# Mutations in a minibinder against a Segniliparus barstar-domain protein

The binder covers a surface of helix and loop on a barstar (barnase inhibitor) domain-containing protein from Segniliparus. This surface mixes nonpolar and charged side chains with exposed backbone, and the 79-residue helical minibinder meets it with its second and third helices. All structures and binding effects described here come from computation, not from laboratory measurement.

Target sequence: MSEATREGSAFEILVGEPGHFDSSASLLAAEGNIVRFIRGHKAPTKAALLDEFAAALQFPFSFGHNWDALSDSLADLDWLGVAFGYYIVIWDADKFLAAEPEALETFVKIVQDANLTWANSQRKPFKVVLQVSQDKAEQVKAAWARVAGPIPAAAHDTGWD

Starting binder sequence: SEAIEALARLAEELFEELLENPDDEDHRREIVARFVREYYEVRAELDDEDVEALDEAARAILRELMRRYREYRRRLRRQ

Here is the predicted structure of the unmutated complex.
């Protein structure tokens, strides 16, 4: 396993059914992280994505519903409380921005900037985990790798229960 | 090193508390939050070099605490 693959990436892929997702989320939370969930099928466009993030991450009422506001919000997160790190899990990642695929590059850049901001300021991981079924895993990995670089497998699926 | 040892001692105390209600998820979250809060309080008083060591150690300590807790829960389920 290359240290540059997992430790340098803001993204990880989690291949499996939703049940694996629950176990992984519990393990991350047990290790002192804040875990929030984005329903990929509810985020097919930029506008829907922004609504889904605002709800899932409990953005302040002043959230402006644009890329710059998302970027600012992901770099702050103080309202969520104390944590060793932040994990945003996207369910059904194959459906995320599927109706507006040209927006993916901007989203990836925002996540990568947040990842670096948290790493540099407090040495906190900030990761987006792409949950996808087995039959969609290669498709999603390939599509996201074009804009994000190689996407390592998630390391935290160890069977909490 | 003294900061790391203090966190390790706290983790042992928190482990005992976890075992009082081993299936209570809210209790577990509270215990984890207390450890993370103490870590930041200790961290605020350290130099950059010591901060890096503390950051690595604190995560390892909590991970080991939670591994032990998981194992304890598994033993209870087998009974």
């Amino acid at each position: 396993m290359s240290e540059a693959t997992r430790e340098g990436s803001a993204f990880e892929i989690l291949v499996g059914e939703p049940g694996h997702f629950d176990s992984s989320a519990s393990l991350l939370a047990a290790e002192g992280n804040i875990v929030r969930f984005i329903r990929g099928h509810k985020a097919p466009t930029k506008a829907a994505l922004l609504d889904e993030f605002a709800a899932a991450l409990q953005f302040p009422f002043s959230f402006g519903h644009n890329w710059d506001a998302l970027s600012d919000s992901l770099a702050d997160l103080d309202w969520l409380g104390v944590a060793f790190g932040y994990y945003i899990v996207i369910w059904d990642a194959d459906k995320f921005l599927a109706a507006e695929p040209e927006a993916l590059e901007t989203f990836v850049k925002i996540v990568q900037d947040a990842n670096l901001t948290w790493a540099n300021s407090q040495r906190k991981p900030f990761k987006v985990v792409l949950q996808v079924s087995q039959d969609k895993a290669e498709q999603v990995k390939a599509a996201w790798a074009r804009v994000a670089g190689p996407i390592p497998a998630a390391a935290h699926d160890t069977g909490w229960d | 090193s003294e900061a790391i040892e203090a966190l390790a001692r706290l983790a042992e105390e928190l482990f005992e508390e976890l075992l009082e209600n081993p299936d209570d998820e809210d209790h577990r979250r509270e215990i984890v939050a207390r450890f993370v809060r103490e870590y930041y309080e200790v961290r605020a008083e350290l130099d950059d070099e010591d901060v890096e060591a503390l950051d690595e150690a604190a995560r390892a300590i909590l991970r080991e605490l939670m591994r032990r807790y998981r194992e304890y829960r598994r033993r209870l389920r087998r009974q």

At the start, the binder surrounds the target's Phe84 and the adjacent Val82 and Ala83. It also reaches the target's basic Arg123 and Lys124, the helical Ala30 and Glu31, and Trp160. Each step mutates the template, meaning the best binder so far, and is compared with it.

## 1. Phe35Arg + Tyr40Phe

In helix 2, Phe35 rests against the target's Phe84, while Tyr40 hydrogen-bonds to the target's Lys124 and Ala83 backbone. Predicted affinity is essentially unchanged, and the template stays.

Arg35 makes no lasting contact. Phe40 lacks the hydroxyl but lies against the target's Val82, Ala83, Phe84 and Lys124, and binder Ala58 now reaches Phe84. These gains may offset the losses.

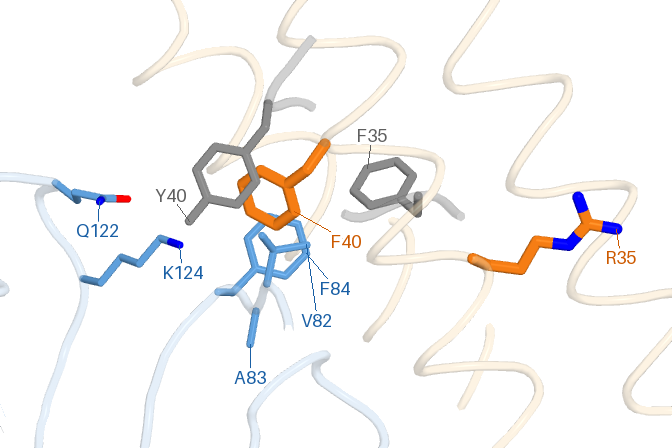
Tyr40Phe and Phe35Arg near the target's Val82, Ala83, Phe84, Gln122 and Lys124, with old side chains in gray, new ones in orange and target residues in blue. These views use one predicted model apiece and draw its polar contacts as dashes; the text goes by what most predictions agree on, which may be fewer bonds.

## 2. Tyr40Ile + Glu52Ala

Tyr40 bonds to the target's Ala83 and Lys124, and Glu52 in helix 3 lies against the target's Arg123. Predicted affinity falls, so the pair is discarded.

The complex cannot be modelled reliably. Removing polar groups beside the target's basic loop is a plausible cause, but the two effects cannot be separated.

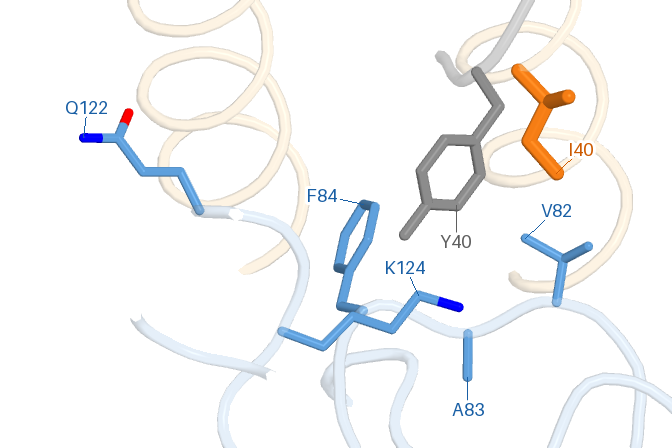
Tyr40Ile with the target's Val82, Ala83, Phe84, Gln122 and Lys124.

## 3. Arg28Gln

Arg28, early in helix 2, contacts the target's Ala30 and Trp160. Predicted affinity rises, and Gln28 enters the template.

The glutamine only grazes Ala30, and binder Arg70 also loses its contact with Trp160. Fewer contacts do not explain a gain, although a shorter, neutral side chain may be easier to accommodate at this largely nonpolar edge.

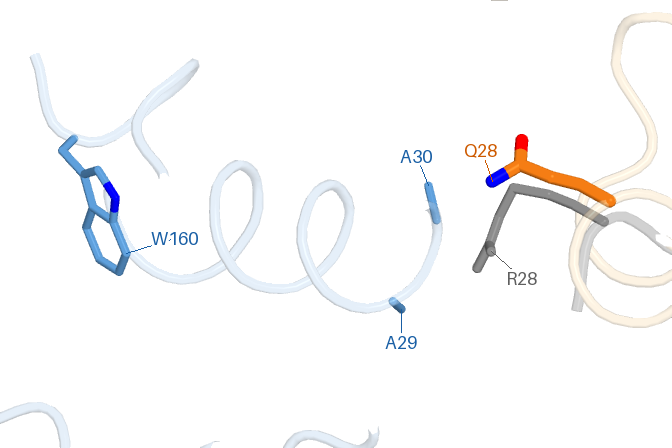
Arg28Gln with the target's Ala29, Ala30 and Trp160.

## 4. Ala33Gly

Ala33 in helix 2 makes only marginal contact with the target's Val82. The predicted effect is neutral, and alanine is retained.

Glycine stays just as marginal, which suggests that the alanine methyl group adds little to the interface.

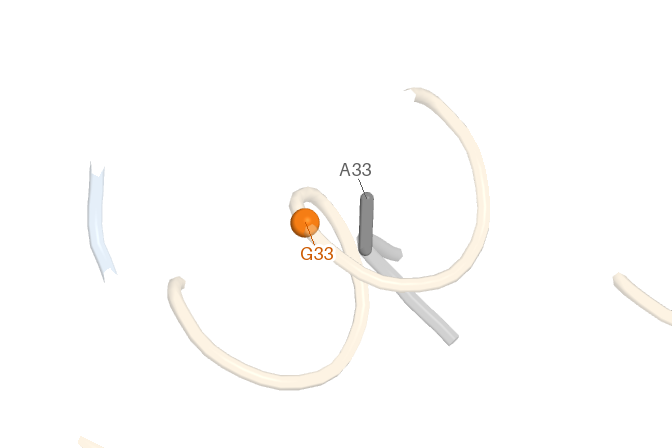
Ala33Gly, with no target residue near enough to be drawn.

## 5. Tyr39Trp

Tyr39 in helix 2 sits against the target's Phe84. Predicted affinity decreases sharply, and the mutation is dropped.

No dependable binding arrangement emerges. Tryptophan is also aromatic, but its larger ring system probably does not fit the space that tyrosine occupies.

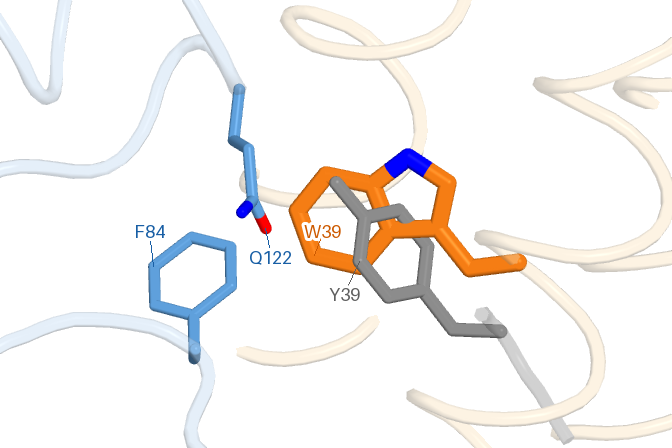
Tyr39Trp with the target's Phe84 and Gln122.

## 6. Arg59Met

Arg59 in helix 3 lies along the target's Phe84 and hydrogen-bonds to the backbone of both Phe84 and Arg123. The predicted effect is strongly negative, so arginine stays.

The binder's placement becomes uncertain. Methionine is long and flexible but cannot donate those hydrogen bonds, although without a reliable structure the cause remains open.

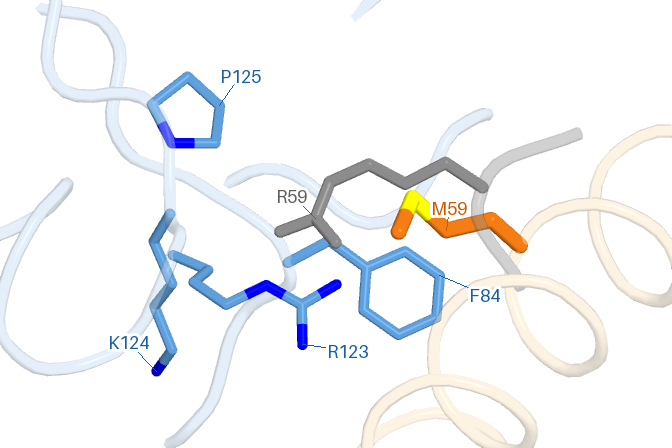
Arg59Met with the target's Phe84, Arg123, Lys124 and Pro125.

## 7. Glu52Gln + Arg63Tyr

Both positions are in helix 3, where Glu52 contacts the target's Arg123 and Arg63 forms a salt bridge with the target's Glu31. Predicted affinity decreases, and neither mutation is kept.

Gln52 still touches Arg123, while Tyr63 only brushes Glu31. Each mutation removes a charge opposite to that of its target neighbour, so either could be responsible.

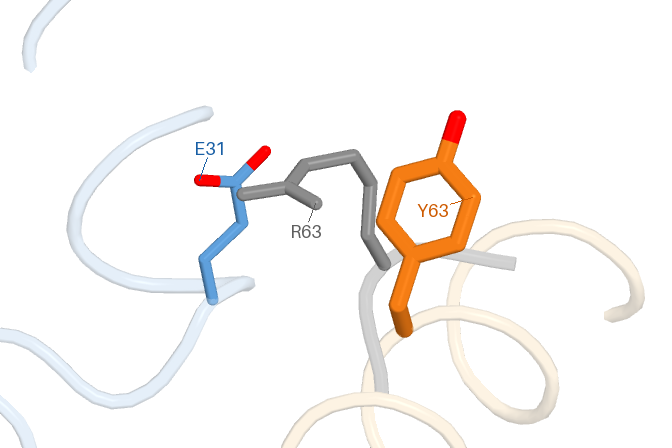
Arg63Tyr with the target's Glu31.

## 8. Tyr40Glu

Tyr40 lies against the target's Lys124 and hydrogen-bonds to it and to the Ala83 backbone. Predicted affinity increases, and Glu40 joins Gln28 in the template.

The glutamate forms a salt bridge with Lys124 and contacts the target's Val82, while binder Ala58 settles against Phe84. Pairing the lysine with an opposite charge likely outweighs the lost backbone bond. That fits the absence of any predicted gain in the earlier pairs containing uncharged Phe40 or Ile40.

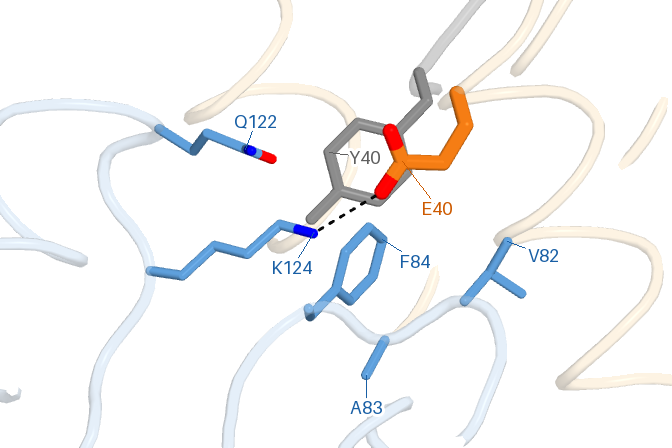
Tyr40Glu with the target's Val82, Ala83, Phe84, Gln122 and Lys124.

## 9. Leu19Ile + Ala33Thr

Leu19 in helix 1 has no persistent target contact, and Ala33 sits at the fringe of the target's Val82. The predicted effect is positive, and both mutations are carried forward.

Ile19 remains off the interface, and Thr33 still only skims Val82. The contacts do not account for the gain, and neither mutation can be credited alone.

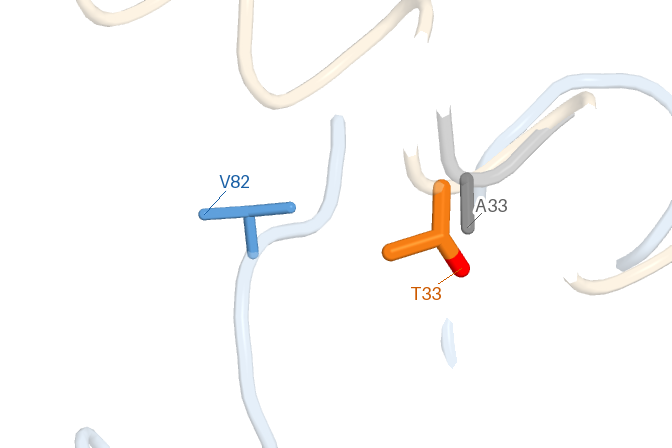
Ala33Thr with the target's Val82.

## 10. Ala58Met

Ala58 in helix 3 now touches the target's Phe84. Predicted affinity falls steeply, and the template keeps alanine.

The complex no longer has a well-defined model. If a methyl group already reaches the target's ring, methionine probably leaves too little room for it.

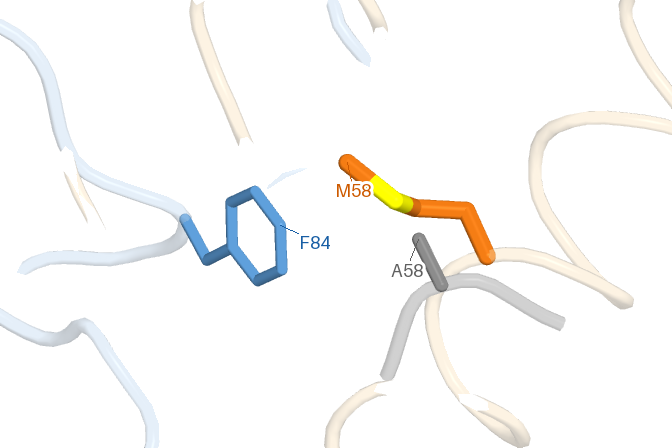
Ala58Met with the target's Phe84.

## 11. Arg59Ser

Arg59 contacts the target's Phe84 ring and bonds to the backbone of Phe84 and Arg123. A large decrease in predicted affinity follows, and serine is rejected.

Ser59 makes neither hydrogen bond and scarcely reaches Phe84, and binder Ala58 loses that residue too. As with methionine, the arginine's fit against Phe84 does not appear to be replaced.

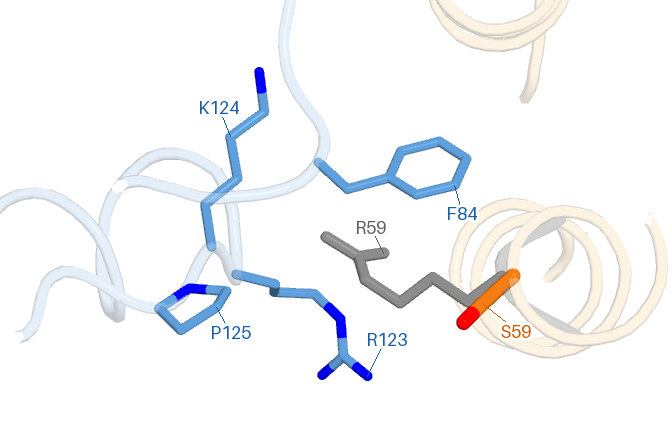
Arg59Ser with the target's Phe84, Arg123, Lys124 and Pro125.

## 12. Arg59Pro

The same Arg59, with its backbone bonds to the target's Phe84 and Arg123, is replaced by proline. Predicted affinity holds about level, and the template is unchanged.

Pro59 stays against Phe84. Binder Asp55 gains close contact with the target's Arg123, and Arg63 touches the target's Glu31 without its salt bridge. The arginine's hydrogen bonds are therefore not indispensable in the model. A snug fit to Phe84 may be what counts, though the contacts do not explain why proline, usually disruptive in a helix, manages this and methionine does not.

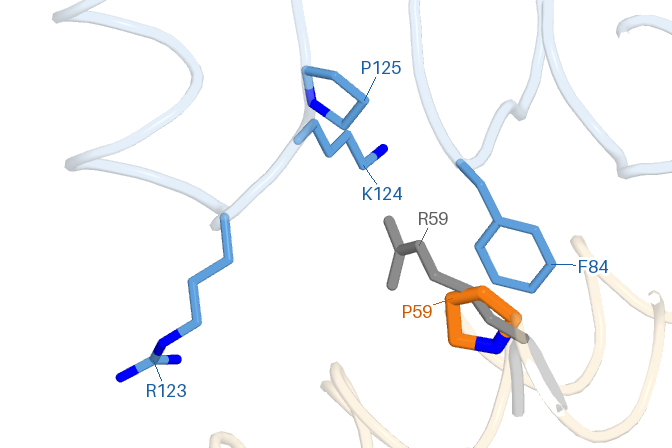
Arg59Pro with the target's Phe84, Arg123, Lys124 and Pro125.

## 13. Arg37Glu

Arg37 in helix 2 lightly touches the target's Val82. Predicted affinity shows no real change, so the mutation is not adopted.

Glu37 makes fuller contact with Val82. Valine offers no charge to pair with, which may explain why either sign is tolerated.

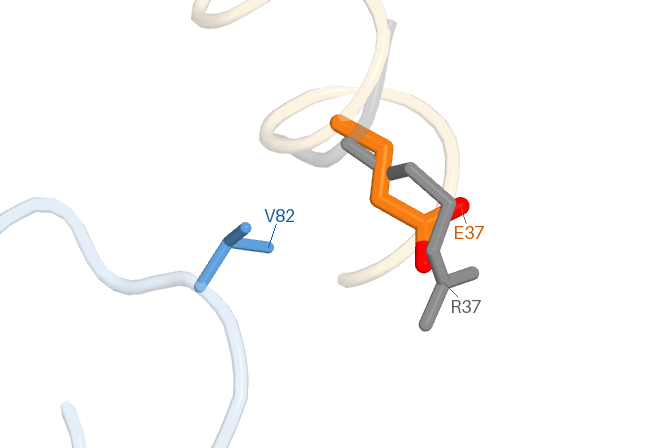
Arg37Glu with the target's Val82.

## 14. Arg29Gln + Val51Leu

Arg29 in helix 2 has no regular target partner, and Val51 in helix 3 just reaches the target's Arg123. The predicted effect is negligible, and the template stands.

Gln29 grazes the target's Ala29, and Leu51 remains marginal to Arg123. Binder Arg43 loses a hydrogen bond that it makes in the template to the target's Gln122 backbone. Both mutated positions appear peripheral.

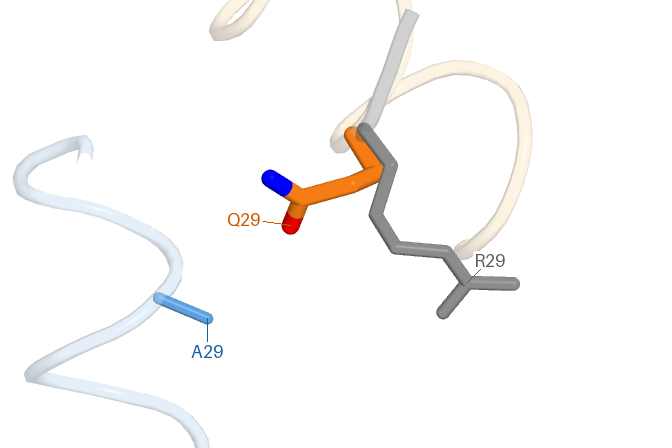
Arg29Gln with the target's Ala29.

## 15. Arg63Ala

Arg63 forms the salt bridge with the target's Glu31. Predicted affinity stays much the same, and arginine is retained.

Ala63 has no lasting target contact, so the bridge seems to contribute little. The decrease in step 7 thus more likely reflects Gln52 or the bulk of Tyr63, although that template differed.

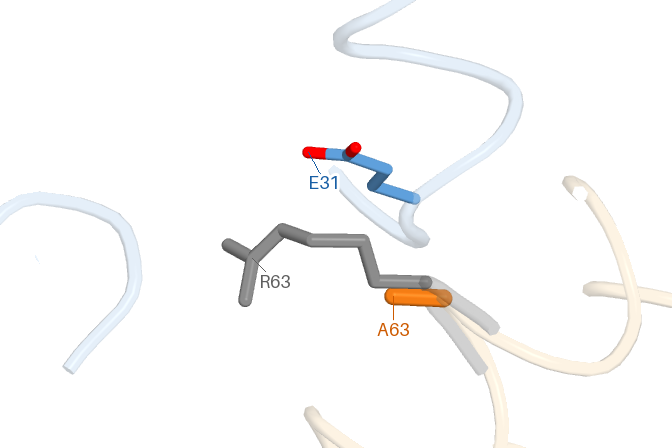
Arg63Ala with the target's Glu31.

## 16. Leu54Val + Glu56Lys

Neither helix 3 residue steadily contacts the target in this template, although Glu56 paired with the target's Arg123 in the starting design. Predicted affinity falls, and the pair is set aside.

Neither new residue engages the target, and binder Asp55 gains contact with Arg123, so the contacts offer no explanation. Lysine may be unfavorable near the basic loop, or valine may weaken the helix.

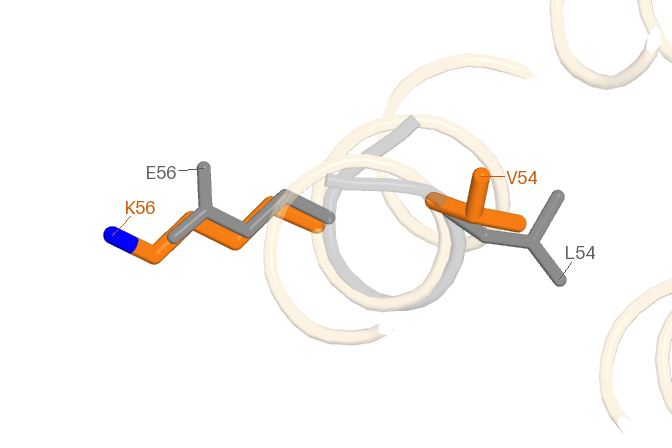
Glu56Lys and Leu54Val, with no target residue close enough to be shown.

## 17. Tyr39Arg

Tyr39 provides an aromatic contact with the target's Phe84. The predicted effect is large and negative, and tyrosine stays.

Arg39 still touches Phe84 but brings positive charge close to the target's Lys124. Binder Arg43 now also lies near Lys124 instead of Arg123, and Ala58 loses Phe84. Repulsion and poorer packing are likely causes. Together with the tryptophan result, this suggests that both shape and charge matter here.

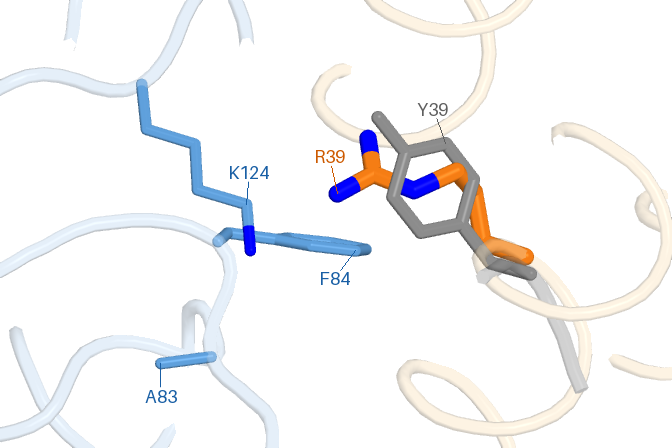
Tyr39Arg with the target's Ala83, Phe84 and Lys124.

## 18. Glu5Arg + Arg59Pro

Glu5 in helix 1 makes no steady target contact, whereas Arg59 bonds to the backbone of the target's Phe84 and Arg123. Predicted affinity neither rises nor falls appreciably, and neither mutation is adopted.

Arg5 stays off the interface, and Pro59 again rests against Phe84. Binder Asp55 and Arg63 shift as in step 12, and Arg43 loses its bond to the target's Gln122. The similar outcome suggests that position 5 has little influence.

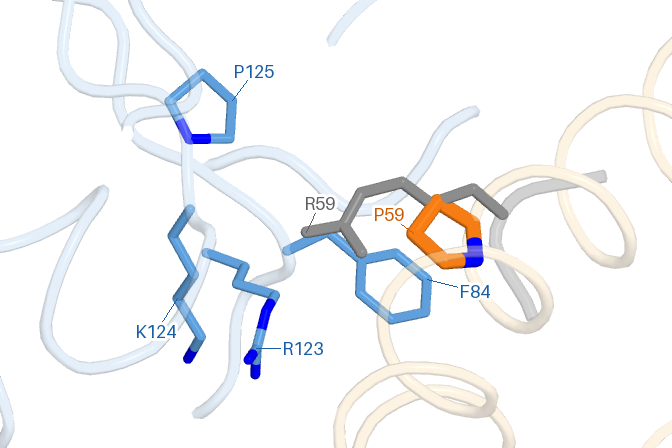
Arg59Pro with the target's Phe84, Arg123, Lys124 and Pro125.

## 19. Glu52Gln + Met66Lys

In helix 3, Glu52 lies against the target's Arg123 and Met66 against the target's Ala30. Predicted affinity decreases greatly, and both mutations are discarded.

The binder cannot be placed with confidence. Lysine would put a charge on a nonpolar contact, and glutamine removes an acid beside Arg123. Either may contribute, since neither is tested alone.

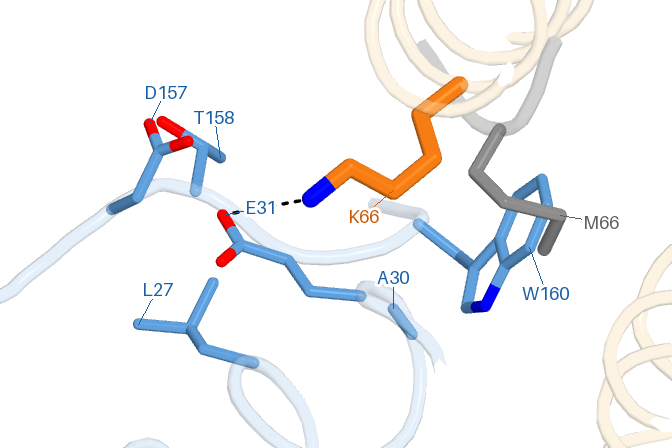
Met66Lys with the target's Leu27, Ala30, Glu31, Asp157, Thr158 and Trp160.

## The final design

The best design is the template from step 9, carrying Leu19Ile + Arg28Gln + Ala33Thr + Tyr40Glu. Its predicted affinity is far higher than that of the starting binder, and its interface is modelled with confidence.

Final binder sequence: SEAIEALARLAEELFEELIENPDDEDHQREIVTRFVREYEEVRAELDDEDVEALDEAARAILRELMRRYREYRRRLRRQ

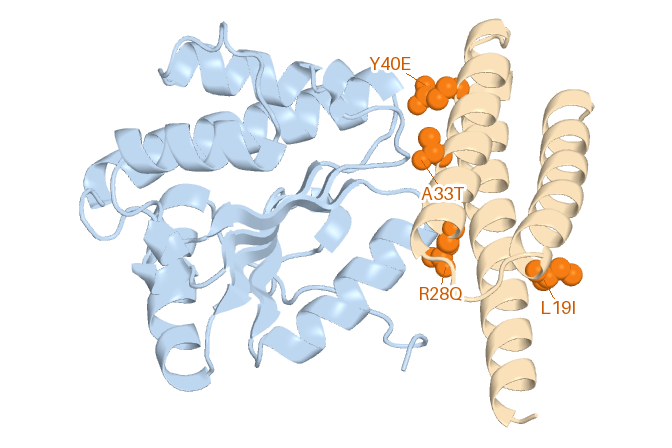
The whole final complex, with the target in pale blue, the binder in pale orange and the side chains that differ from the start as orange spheres.

## What the predictions favor on this target

The predictions favor a close fit around the target's Phe84, supplied by binder Phe35, Val36, Tyr39, Ala58, Arg59 and Leu62. Position 39 prefers tyrosine to tryptophan or arginine, and position 58 prefers a small side chain to methionine. Position 59 works with arginine, which also bonds to the target's backbone, and tolerates proline, but methionine and serine are best avoided.

Opposite the target's Arg123 and Lys124, acidic side chains are favored. Binder Glu40 pairing with Lys124 is the clearest case, and Asp55 pairs with Arg123. Glu52 is worth keeping because every variant lacking it has lower predicted affinity, though always alongside another mutation. Added positive charge near this loop is best avoided.

At the target's Ala30, the final design uses nonpolar Val32 and Met66, and the predictions prefer glutamine to arginine at binder position 28. Binder position 37 and the salt bridge from Arg63 to the target's Glu31 appear to leave room for change.